Scientist: What surface does this nanobody cover on its target, a DUF6950 family protein from Sinorhizobium?

The target: MRETLAQFIAANSAMPWTPGGAVDCCLALAEWAIWLGYPDPAAHLRGAYEPGQGQLDILARYGGALPLVASCAAAIGGRPVAVPEIGNIGVVGSARNPLRQFGVIHDGHSWLTRTPTGWTTVSAKALGIWKI

The starting nanobody, numbered sequentially rather than by an antibody scheme: QVQLVESGGGLVQTGDSLRLSCAASGRTFSKYDMGWFRQAPGKERELVAAIYGDNGATYYADFAKGRFTISRDNAKNMLYLRMSSLKPEDTAVYYCAATVLTRVGGTLVMDDYWGQGTQVTVSS

Colleague: Mostly loops and strands. The target's Leu99 and Arg100 meet several binder side chains, while CDR3 runs along target residues 120 to 123, pairing backbone to backbone. All structures and outcomes here are computed, and none is experimentally measured.

Scientist: What does the first step, D54E/T99V/M110I, do?

Colleague: Predicted affinity is about unchanged, so the start remains the incumbent. In CDR3, Thr99 rests against target Arg100, and Met110 reaches target Arg100 and Phe102; CDR2's Asp54 has no lasting contact. The mutant's placement is too uncertain to interpret.

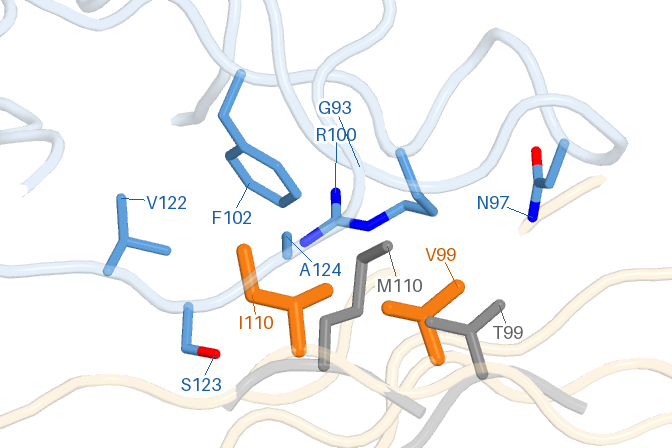
M110I and T99V near target Arg100, Phe102 and Val122, with old side chains gray, new ones orange and target residues blue. Throughout, dashed lines are the polar contacts of just the one model drawn; some don't hold up in repeat predictions, and the text doesn't count them.

Scientist: And R103S/G106N, both in CDR3?

Colleague: It is predicted to be harmless, but is not kept. Ser103 loses arginine's faint touch on target Thr120. Asn106 retains glycine's backbone hydrogen bond to Thr120 and adds one to target Thr121, without evident benefit.

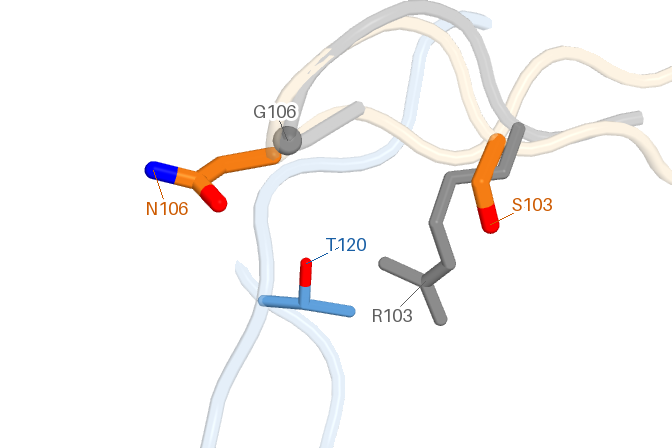
G106N and R103S beside target Thr120.

Scientist: How about D33N/T58H/T99H?

Colleague: A predicted loss, with no reliable pose. It removes the salt bridge from CDR1's Asp33 to target Arg100 and enlarges Thr99, beside that arginine, and CDR2's Thr58, which grazes target Gln53. Their effects cannot be separated.

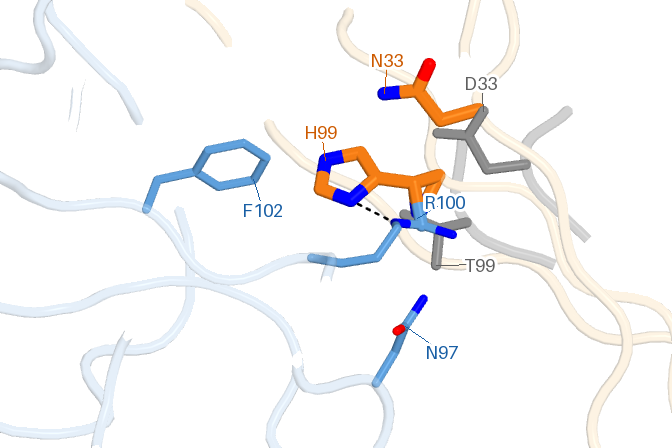
T99H and D33N near target Asn97, Arg100 and Phe102.

Scientist: What of A57N/R103Y/M110I?

Colleague: Predicted affinity is higher, and this becomes the incumbent. Ile110 keeps methionine's backbone pairing with target Ser123 and its packing on target Phe102, but trades target Arg100 and its neighbouring loop for target Val122. A branched hydrophobe may suit that greasy spot, although M110I also appeared in the neutral first step. Tyr103 and CDR2's Asn57 only brush the target, like their predecessors.

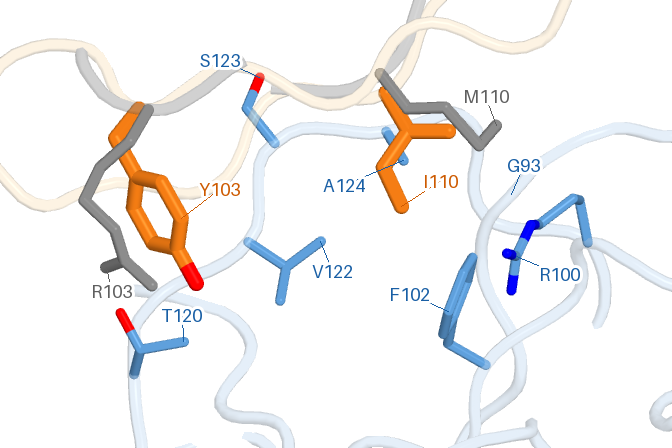
M110I and R103Y near target Phe102, Thr120 and Val122.

Scientist: Then Y103A/L108Q?

Colleague: That is predicted to be harmful. CDR3's Leu108 lies against target Val122 and pairs with the backbone of target Thr121 and Ser123. Polar glutamine may suit that less well, but the mutant cannot be placed confidently and also lacks the Tyr103 ring.

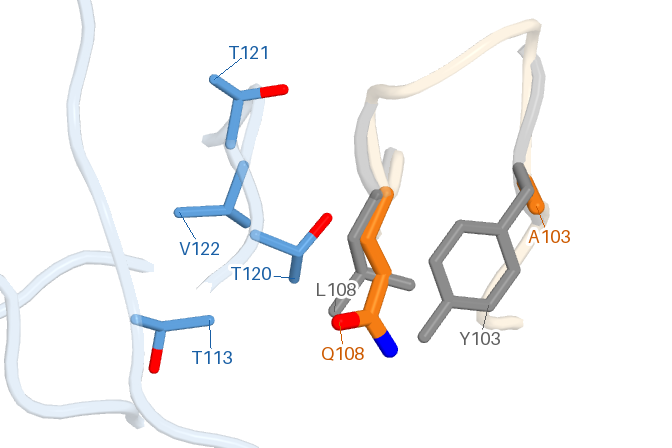
L108Q and Y103A near target Thr120, Thr121 and Val122.

Scientist: What happens with D33Q/T58A/V109L?

Colleague: Predicted affinity is much lower. Gln33 cannot form aspartate's salt bridge to target Arg100, while Thr58 and CDR3's Val109 have only marginal contacts to lose. With no dependable structure, the cause stays open.

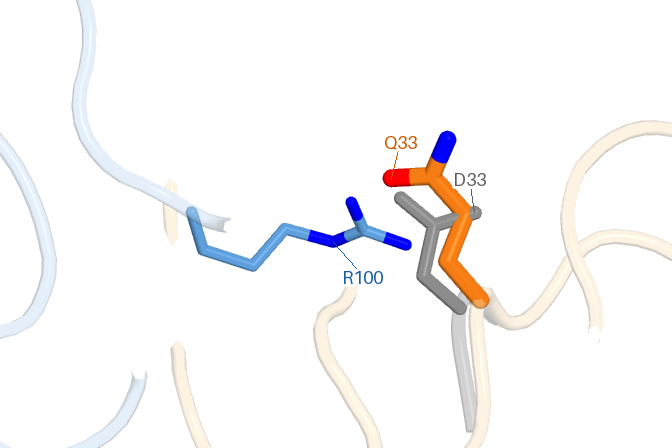
D33Q beside target Arg100.

Scientist: And Y59F/G106L/L108F?

Colleague: The result is a predicted loss, without a settled pose. CDR2's Tyr59, lying on target Leu56, Asp57, Ala60 and Leu99, loses its hydroxyl. Positions 106 and 108 gain bulk, which might disturb CDR3's backbone hydrogen bonds.

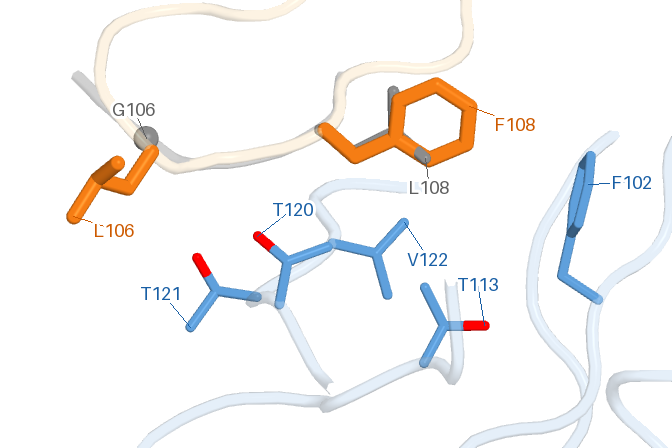
L108F and G106L near target Thr120, Thr121 and Val122.

Scientist: How does T99D/D112Y fare?

Colleague: Predicted affinity falls. Aspartate near target Arg100 looks complementary, but an acid can be costly to bury. Meanwhile, tyrosine replaces CDR3's Asp112, which hydrogen-bonds to target Ser94. No trustworthy pose shows which matters.

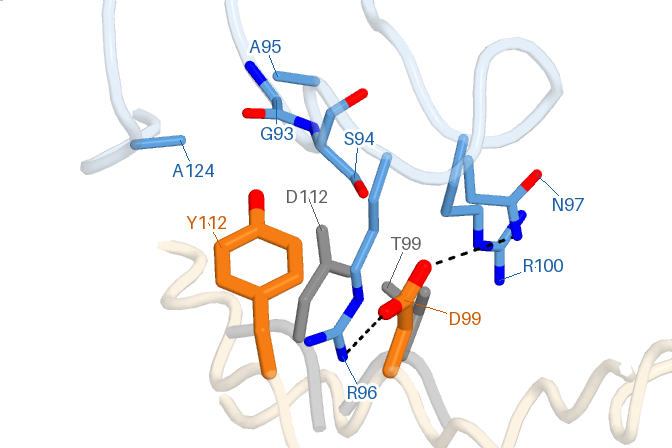
D112Y and T99D near target Ser94, Asn97 and Arg100.

Scientist: What about Y52F/D54E/T99V?

Colleague: A predicted gain, and all three carry forward. In CDR2, Phe52 keeps tyrosine's contacts with target Leu56 and Arg100 and adds target Leu99. Val99 adds target Asn97 to its Arg100 contact. Both shed a hydroxyl, which may favor nonpolar packing. Glu54 stays clear of the target, while binder Lys65 gains a salt bridge to target Asp57.

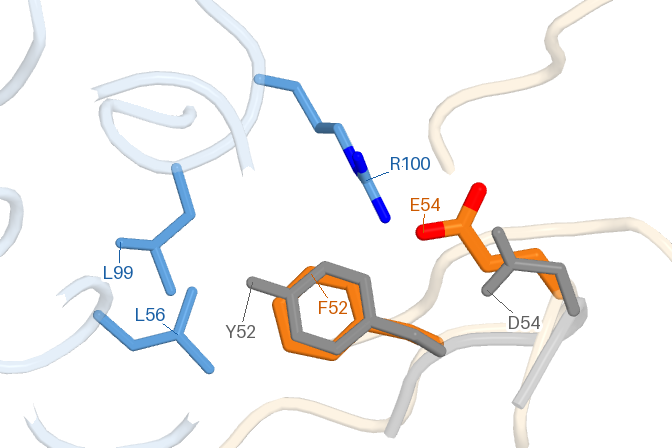
Y52F and D54E near target Leu56, Leu99 and Arg100.

Scientist: And F52Y/L108P?

Colleague: This brings a large predicted loss and no credible pose. Tyr52 is tolerated in earlier designs, so proline is the likelier cause: it lacks the backbone NH that Leu108 can offer when pairing with target Thr121 and Ser123.

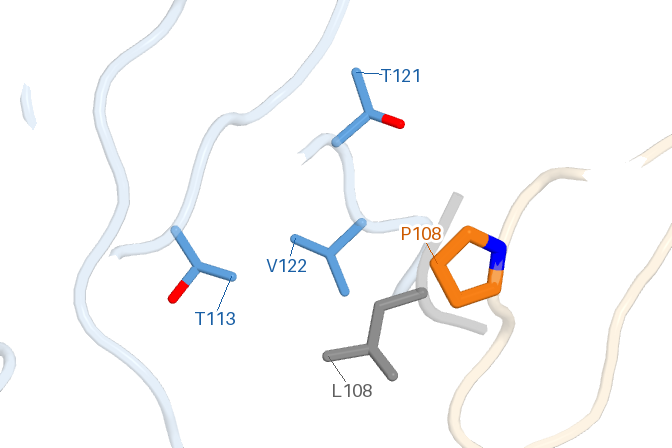
L108P near target Thr113, Thr121 and Val122.

Scientist: What comes of T58I/I110L/D112T?

Colleague: It is predicted to be very harmful. Leucine changes the branching of Ile110 against target Phe102 and Val122, and threonine shortens and neutralizes Asp112 beside target Ser94. Either could matter, as could Ile58, but the mutant's position is unresolved.

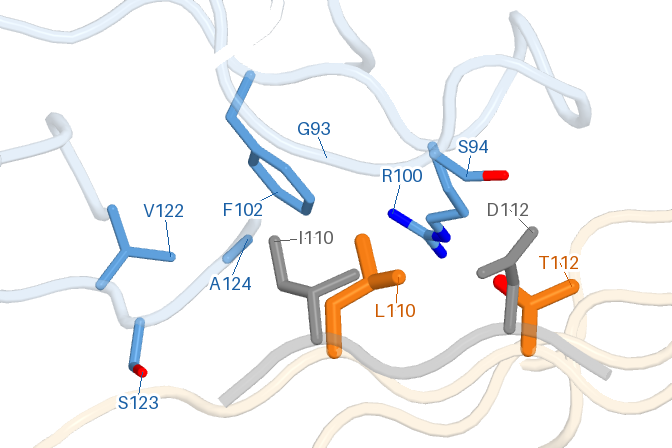
I110L and D112T near target Ser94, Phe102 and Val122.

Scientist: How about D33F/Y59F/Y103I?

Colleague: Predicted affinity drops sharply, with no convincing pose. A bulky ring replaces the acid facing target Arg100, plausibly a poor fit. Tyr59 also loses its hydroxyl, and Tyr103, skimming target Thr115 and Thr120, loses its ring.

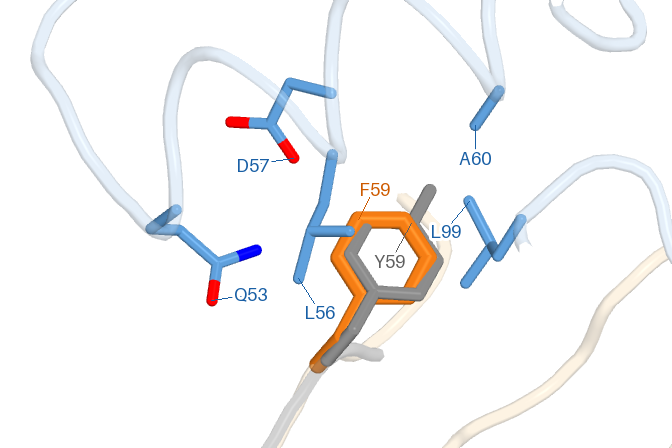
Y59F near target Leu56, Asp57, Ala60 and Leu99.

Scientist: And K31I/D33N/V109I?

Colleague: This is predicted to be helpful, giving a new incumbent. The binder shifts, and Asn33 replaces the Arg100 salt bridge with a hydrogen bond to target Leu99's backbone. Binder Phe37 and Ala50 now meet that leucine, Tyr32 meets target Phe102, and framework Arg45 moves away from the like-charged target Arg96. CDR1's Ile31 makes no stable contact, and Ile109 just grazes target Ser123. Since D33N was also part of an earlier predicted loss, its value may depend on context.

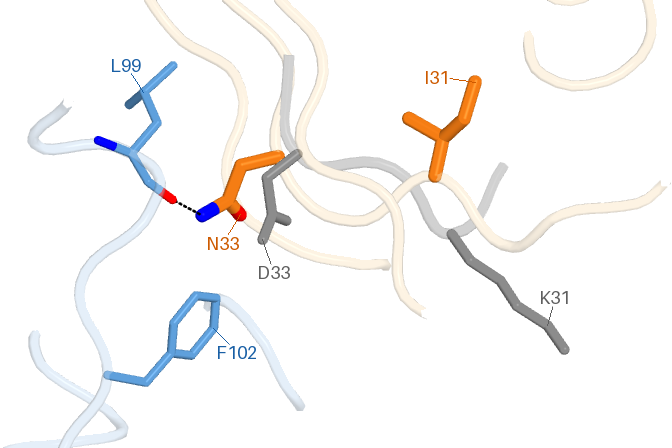
D33N and K31I near target Leu99 and Phe102, with the old binder laid onto the new pose.

Scientist: What does N33I/G35F/T107V do?

Colleague: The predicted loss is large, and the pose uncertain. Isoleucine cannot make asparagine's side-chain hydrogen bond, and phenylalanine at CDR1's Gly35 may crowd target Leu99. CDR3's Thr107, lying along target residues 121 to 123, also loses its hydroxyl.

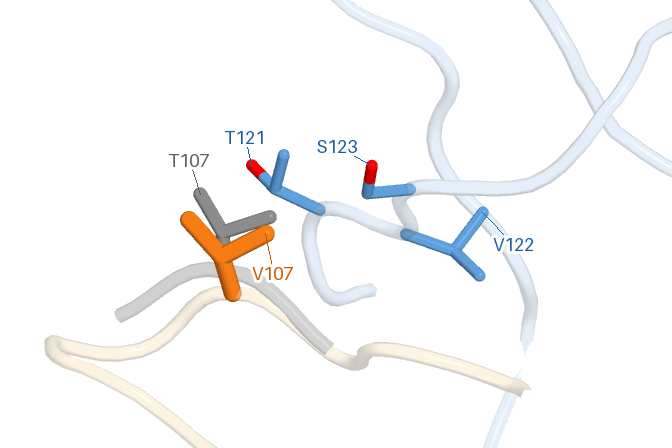
T107V beside target Thr121, Val122 and Ser123.

Scientist: And G53V/Y59N, both in CDR2?

Colleague: Predicted affinity rises, so both are kept. Asn59 gives up tyrosine's packing on target Leu56 and Ala60 for light contacts, and Val53, like glycine, has no steady partner. Those contacts do not explain the gain. Elsewhere, binder Tyr32 gains a hydrogen bond to target Gly21's backbone, and Asn33 settles against target Leu99 as Phe52 leaves it.

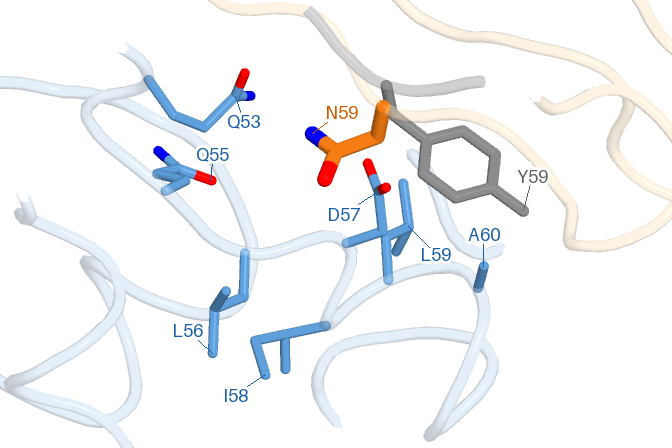
Y59N near target Leu56, Asp57 and Leu59.

Scientist: Which design is best overall?

Colleague: That one, with a confidently modelled interface and predicted affinity far above the start. It carries K31I/D33N/Y52F/G53V/D54E/A57N/Y59N/T99V/R103Y/V109I/M110I.

Its sequence: QVQLVESGGGLVQTGDSLRLSCAASGRTFSIYNMGWFRQAPGKERELVAAIFVENGNTNYADFAKGRFTISRDNAKNMLYLRMSSLKPEDTAVYYCAAVVLTYVGGTLIIDDYWGQGTQVTVSS

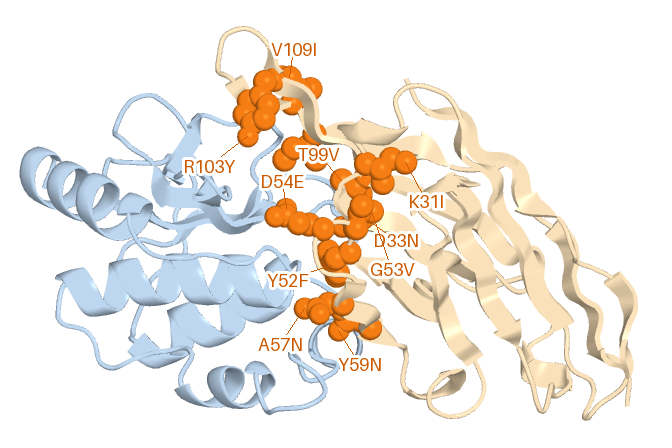
The final complex, with the target pale blue, the binder pale orange and side chains that differ from the start as orange spheres.

Scientist: So what does this target want from a binder?

Colleague: The predictions favor enclosing target Leu99 with nonpolar side chains, here Phe37, Leu47, Ala50 and Val99, while Asn33 hydrogen-bonds to its backbone. Target Phe102 takes aromatic and aliphatic partners: Tyr32, Leu101 and Ile110. Along target residues 121 to 123, they favor Thr107, backbone pairing through Leu108, and Leu108 and Ile110 against Val122. An acid at binder position 112 suits target Arg100, with which it finally forms a salt bridge.

Mutations always came in groups, so individual blame is tentative. Still, the predictions argue against replacing Leu108, especially with proline, removing Asp112, or putting larger side chains at binder positions 33 and 35.